A binder for this site on a bacterial HPr domain-containing protein has to cover exposed methionine, leucine and isoleucine side chains while accommodating the positive charges and polar backbone groups around them.

Target sequence: MMEREVVVKGDAGVHARPAMMIVKEAMKYSCDVKLIKDDVEADCKSIMSVLGLAIIAGTRLIVRASGDDEAKAVSSIVSMIESNFKPDEKSAEKN

Starting minibinder, 88 residues: DEEQMRRLFRRVRYMGRSDPAKLRIFLRVVGEQTAYFLRRVAALRRAGRASPEAVRELLEEMMDDLEEVVELMERDHRRAMRRARAAA

Modelled complex:
């Protein structure tokens, strides 16, 4: 199990596009991946769970992963949140 | 496009027959996306670039994003049904 804290940047929070990005990234990993807001957990592999948290800008989150690839999953999701969901130039090429 | 939006709402309502939170969350998402669209249109107007074509492209982007949200919601629904069958 691995976890890290992160704060949501920007002025819009986790709206549709960022929520979709979190879900699609989490699906790449075999481990369980959770977002935790004020002790409410969301499964990062579920768009309804992530949207249901209603995360706004400035929200403090915990990213928690448990499984074989837990470190990679936490790092990837935290990086995405810290960059305010900006596309990585290399991500478009991996496919 | 009002007809495209109605189709999206029907798909969400079907999934949420036993869970009205799905429709409530989708309505919130639509509201947030509309606000974002309006901010982008305002930015185009300030830059002198708010042509009908440019505005139409922003609207199409919004509708494509909403379509993808609904697709992912449908995936959630299918995954939940598969898990229920496997547990039985």
């Amino acid at each position: 199990m691995m976890e890290r804290e992160v704060v949501v940047k920007g002025d819009a929070g986790v709206h549709a596009r960022p929520a979709m990005m979190i879900v699609k990234e989490a699906m790449k990993y075999s481990c369980d991946v959770k977002l935790i807001k004020d002790d409410v957990e969301a499964d990062c592999k579920s768009i309804m769970s992530v949207l249901g948290l209603a995360i706004i800008a400035g929200t403090r989150l915990i990213v928690r992963a448990s499984g074989d690839d837990e470190a990679k999953a936490v790092s990837s999701i935290v990086s995405m949140i810290e960059s305010n969901f900006k596309p990585d130039e290399k991500s478009a090429e991996k496919n | 496009d009002e007809e495209q939006m109605r189709r999206l709402f029907r798909r969400v309502r079907y999934m949420g027959r036993s869970d009205p939170a799905k429709l409530r969350i989708f309505l919130r998402v639509v509201g947030e996306q509309t606000a974002y669209f309006l901010r982008r249109v305002a930015a185009l107007r300030r830059a002198g670039r708010a042509s009908p074509e440019a505005v139409r492209e922003l609207l199409e982007e919004m509708m494509d994003d909403l379509e993808e949200v609904v697709e992912l919601m449908e995936r959630d629904h299918r995954r939940a049904m598969r898990r229920a069958r496997a547990a039985a």

The binder meets the target with its second and third helices. All structures and outcomes here are computed, coming from comparisons of predicted interfaces rather than from measurements. Each trial makes replacements in the parent, the best design so far, and is judged against it.

## Trial 1

Q: What does K22F/R56E/R75L do to the starting design?

A: The modelled interaction gets much stronger, and this variant becomes the parent. Binder Phe22 takes over lysine's contact with target Met48, and Leu75 takes over arginine's with target Met27. Nonpolar side chains plausibly suit these methionines better than charged ones. Binder position 56 stays off the interface, though no replacement can be credited alone.

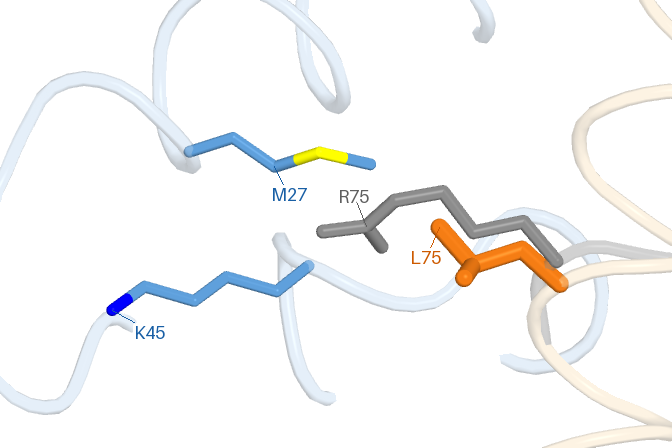
R75L beside target Met27 and Lys45, with the old side chain gray, the new one orange and target residues blue. Only one of the repeated predictions is pictured each time, with dashes for its possible hydrogen bonds; the text goes by what most predictions agree on, which may be fewer bonds.

## Trial 2

Q: How does E68N/L72I/L75P fare?

A: The modelled interaction gets much weaker, so the parent stays. The variant has no reliable placement. In the parent, Glu68 forms a salt bridge with target Lys24, while Leu72 lies against target Met20, Val23 and Ile47. Removing the charge and reshaping the leucine may both hurt, and proline could distort the third helix.

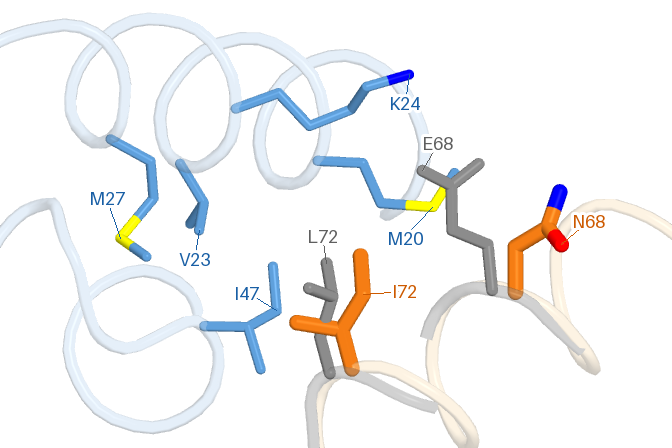
L72I/E68N with target Met20, Val23, Lys24 and Ile47.

## Trial 3

Q: What follows from F22Y/Q33S/Y36F?

A: The modelled interaction is about the same, and the parent is kept. Binder Tyr22 meets target Met48 as phenylalanine does, suggesting that either ring serves. The shorter Ser33 only grazes target Ala16, which gains a contact from binder Val69. Neither ring at binder position 36 engages the target steadily.

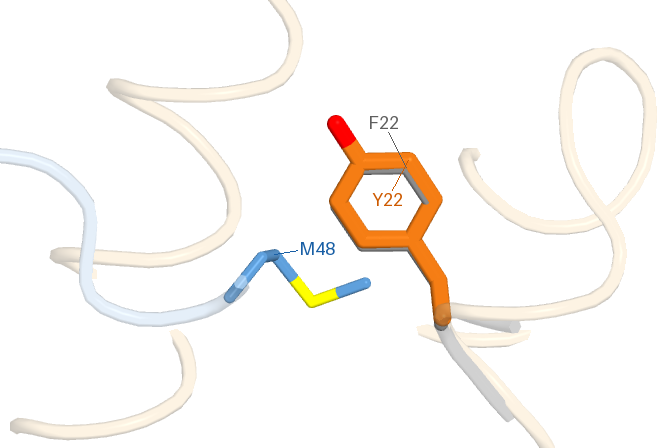
F22Y beside target Met48.

## Trial 4

Q: What is the effect of L75A/D76N/R79Q?

A: The modelled interaction gets weaker, and the replacements are dropped. Binder Ala75 no longer reaches target Met27, and Gln79 loses arginine's hydrogen bond to the backbone of target Lys45. Binder Asn76 keeps aspartate's hydrogen bonds to target Ser46 and the backbone of Ile47 and Met48, although a neutral amide may make them less favorable.

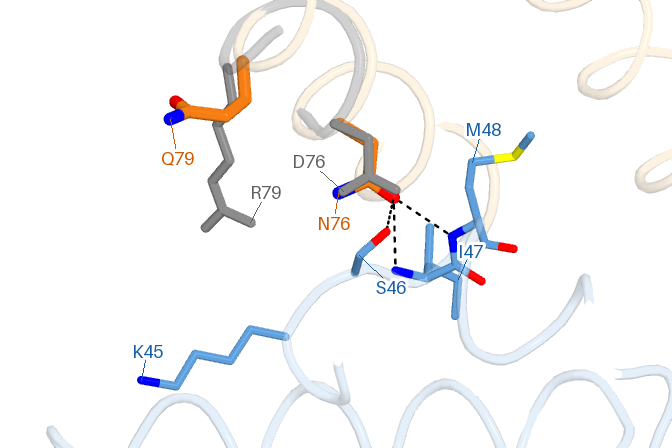
D76N/R79Q with target Lys45, Ser46, Ile47 and Met48.

## Trial 5

Q: Where does F22Y/Y36R/D64E lead?

A: It leaves the modelled interaction essentially unchanged, so the parent remains. Binder Tyr22 again rests on target Met48, and position 64 has no lasting contact. Binder Arg36 brings a like charge near target Arg17, which also gains a contact from binder Glu61. These effects may be small or may cancel.

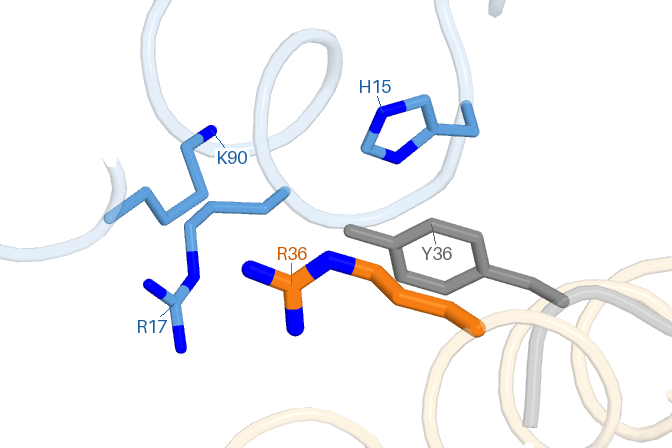
Y36R with target His15, Arg17 and Lys90.

## Trial 6

Q: How does F22E/E68D compare with the parent?

A: The modelled interaction gets much weaker, and the parent stands. Binder Glu22 still touches target Met48, but sets a charge against a nonpolar surface. Asp68, one carbon shorter than glutamate, loses the salt bridge to target Lys24, and binder Asp76 loses its hydrogen bond to the backbone of target Ile47. Either replacement could be responsible.

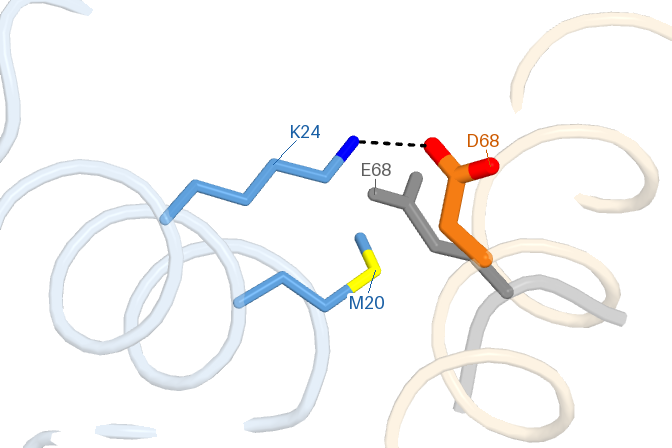
E68D beside target Met20 and Lys24.

## Trial 7

Q: What happens with E61D/M73V/D76L?

A: A much weaker modelled interaction rules this variant out, and its position on the target is uncertain. Leucine cannot make the side-chain hydrogen bonds of binder Asp76, and valine may be too short to cover target Ile47 and Met48 as Met73 does. The parent's Glu61 only brushes target Arg17, so it probably matters less.

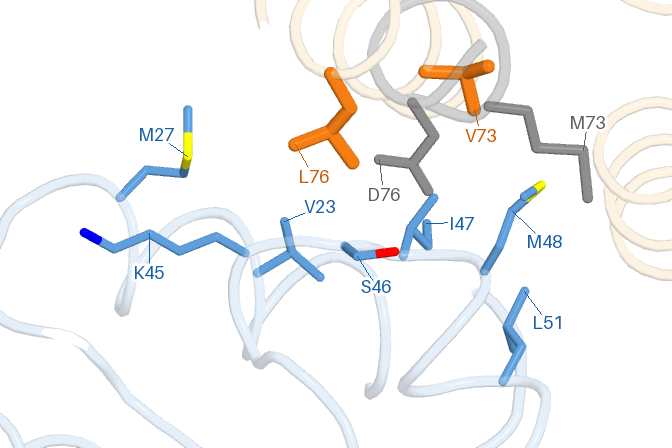
D76L/M73V with target Ser46, Ile47, Met48 and their neighbors.

## Trial 8

Q: What does F22Y/V29D/R79Y change?

A: The modelled interaction gets much weaker, and nothing is carried forward. Binder Asp29 touches target Ala16 in place of valine's partner Leu51, probably a costly place for a charge. Tyr79 loses the hydrogen bond to the backbone of target Lys45, and binder Asp76 loses its bonds to the target backbone too. Binder Tyr22, tolerated earlier, is a less likely cause.

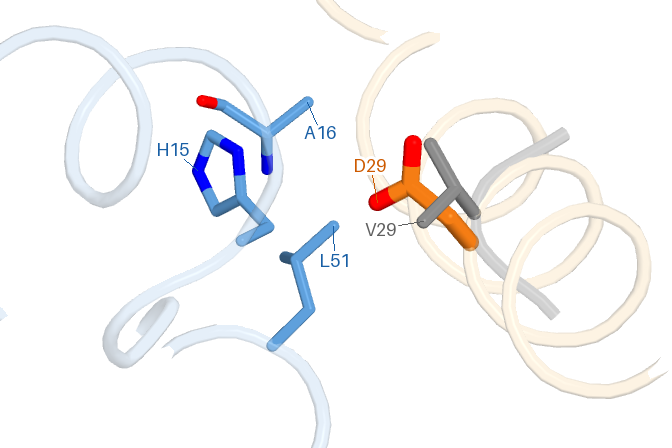
V29D with target His15, Ala16 and Leu51.

## Trial 9

Q: How does the design respond to E68L/D76F/R79E?

A: Its modelled interaction gets much weaker, so the parent is retained. No dependable arrangement emerges. The replacements remove the binder groups that pair with target Lys24 and hydrogen-bond along target Lys45 to Met48, a combined loss that may explain the result.

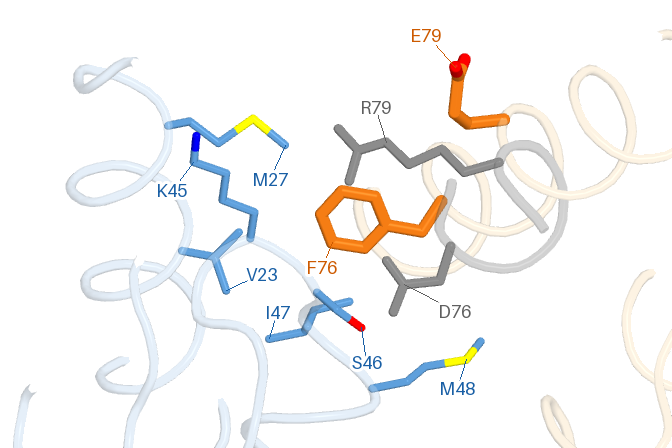
D76F/R79E with target Lys45, Ser46, Ile47 and Met48.

## Trial 10

Q: What comes of A21R/Q33E/D65T?

A: The modelled interaction holds roughly level, and the parent stays. Binder Glu33 adds a hydrogen bond to target His15. Thr65 trades aspartate's salt bridge with target Arg17 for a hydrogen bond, and lies against target Ala16, Arg17 and Met20. A gain may be offsetting a loss. Binder position 21 hardly reaches target Met48 either way.

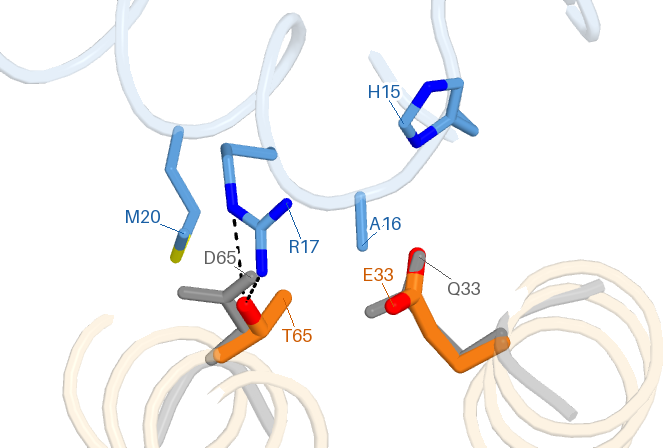
D65T/Q33E with target His15, Ala16, Arg17 and Met20.

## Trial 11

Q: What is the result of R13S/Q33E?

A: The modelled interaction gets stronger, making this the new parent. Binder Glu33 keeps glutamine's contact with target Ala16 and adds hydrogen bonds to that residue's backbone and to target His15. Binder Tyr36 now settles against target Ala12 and His15, and Val69 against target Ala16. Binder position 13 has no steady contact, so the carboxylate, a good hydrogen-bond acceptor, is the likelier contributor.

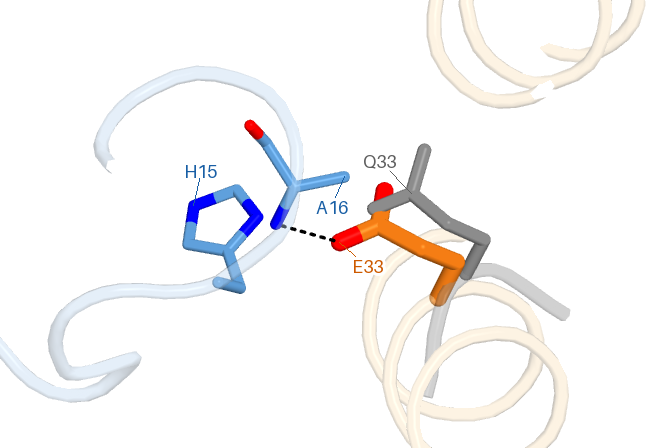
Q33E beside target His15 and Ala16.

## Trial 12

Q: How does F22V/R28V/D76M turn out?

A: The modelled interaction gets much weaker, and the variant is set aside. It cannot be placed with confidence. In the parent, Arg28 hydrogen-bonds to the backbone of target Leu51 and touches target Ala54. Valine's side chain cannot supply that bond, nor can methionine supply those of binder Asp76. Val22 also offers target Met48 less surface.

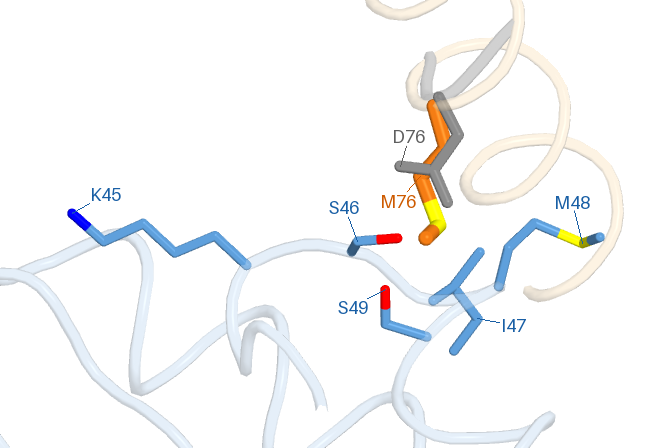
D76M, overlaid on the parent's pose, with target Lys45 through Ser49.

## Trial 13

Q: What does D1G/Y36R/P52E do?

A: With these replacements the modelled interaction gets stronger, and all pass into the new parent. Binder Arg36 keeps tyrosine's contact with target His15 but not with Ala12, and binder Glu33 loses its hydrogen bond to that histidine. Binder positions 1 and 52 stay off the interface. The contacts do not explain the gain.

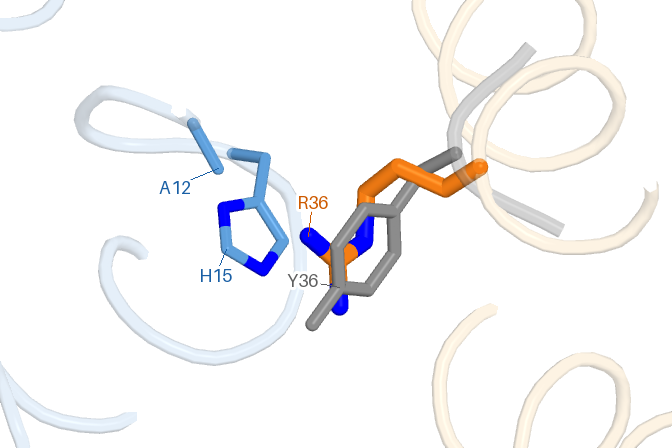
Y36R beside target Ala12 and His15.

## Trial 14

Q: Where does R28I/M73I/D76F leave the design?

A: The modelled interaction gets much weaker, leaving the parent in place. The prediction finds no convincing fit. Binder positions 28 and 76 lose the groups that hydrogen-bond to the target backbone, and branched Ile73 may fit target Ile47 and Met48 less well than flexible methionine.

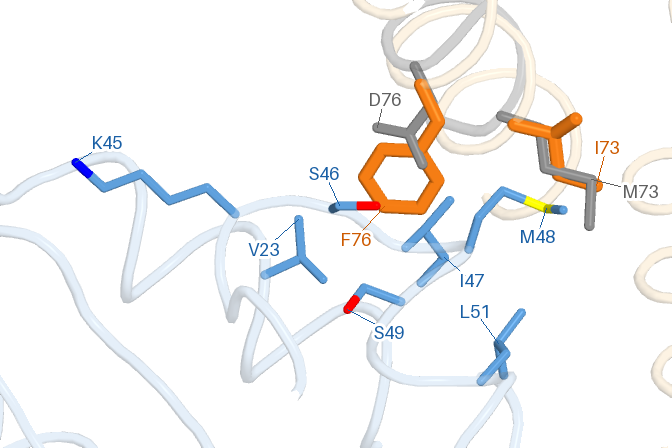
D76F/M73I, overlaid on the parent's pose, with target Ser46, Ile47, Met48 and their neighbors.

## Trial 15

Q: What follows from D19N/R36E/D65T?

A: The modelled interaction gets weaker, and the parent is kept. Binder Thr65 retains target Met20 but loses the salt bridge to Arg17, this time with no hydrogen bond in exchange. Glu36 leaves target His15, and target Ala16 loses its hydrogen bond with binder Glu33 and its contact with Val69. This edge of the interface appears to loosen, while binder position 19 remains uninvolved.

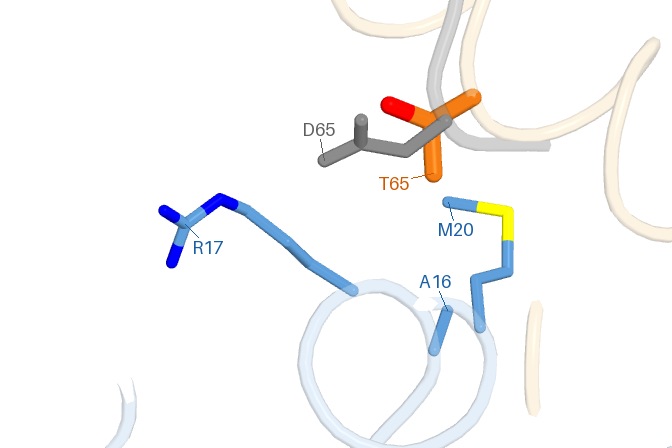
D65T with target Ala16, Arg17 and Met20.

## Trial 16

Q: How does V69L/M73W/D76I fare?

A: The modelled interaction gets much weaker, so the parent stays. Binder Leu69 shifts from target Ala16 toward Ile47 and Leu51, and Trp73 keeps methionine's partners. Binder Ile76 touches target Met27 and Ile47 but lacks aspartate's hydrogen bonds, and Arg79 lets go of the backbone of target Lys45. Added nonpolar bulk apparently cannot make up for these polar contacts.

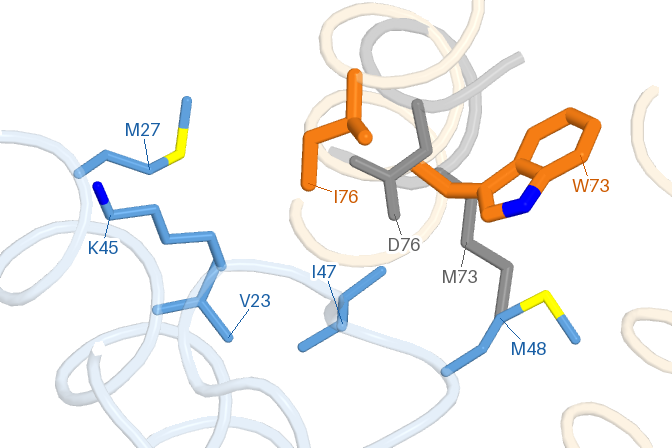
D76I/M73W with target Met27, Lys45, Ile47 and Met48, the parent overlaid on the variant's pose.

## The resulting design

The best design comes from trial 13 and carries D1G/R13S/K22F/Q33E/Y36R/P52E/R56E/R75L. Its modelled interaction is much stronger than the starting design's, and its interface is predicted with confidence.

Final sequence: GEEQMRRLFRRVSYMGRSDPAFLRIFLRVVGEETARFLRRVAALRRAGRASEEAVEELLEEMMDDLEEVVELMELDHRRAMRRARAAA

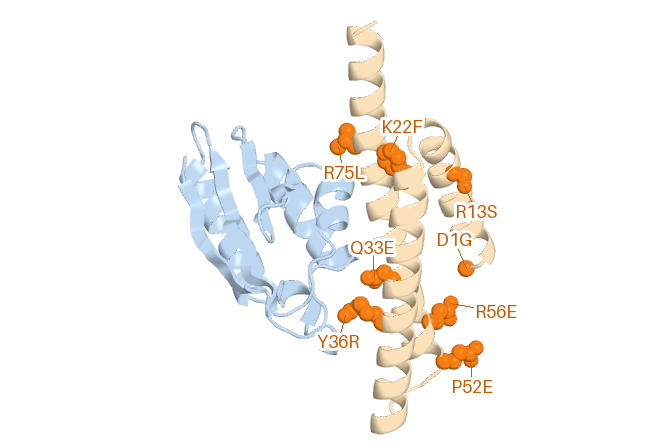
The final complex, with the target pale blue, the binder pale orange and side chains that differ from the start as orange spheres.

The predictions favor a nonpolar center on the binder: an aromatic ring at position 22 against target Met48, with Ile25, Val29, Val69, Leu72 and Met73 covering the patch around target Met20, Ile47 and Leu51.

Around it, they favor polar side chains with suitable reach. Binder Asp65 and Glu68 pair with target Arg17 and Lys24, while binder Arg28, Glu33 and Arg79 hydrogen-bond to the target backbone. Binder Asp76 engages target Ser46 and the backbone of Ile47 and Met48, and every variant with a hydrophobic residue in its place has a much weaker modelled interaction.

Because the replacements come in groups, individual lessons are inferences. The predictions argue most consistently against a hydrophobic side chain at binder position 76, and more tentatively against acids at 22 or 29, a shorter side chain at 68, losing Arg79, or proline within the third helix.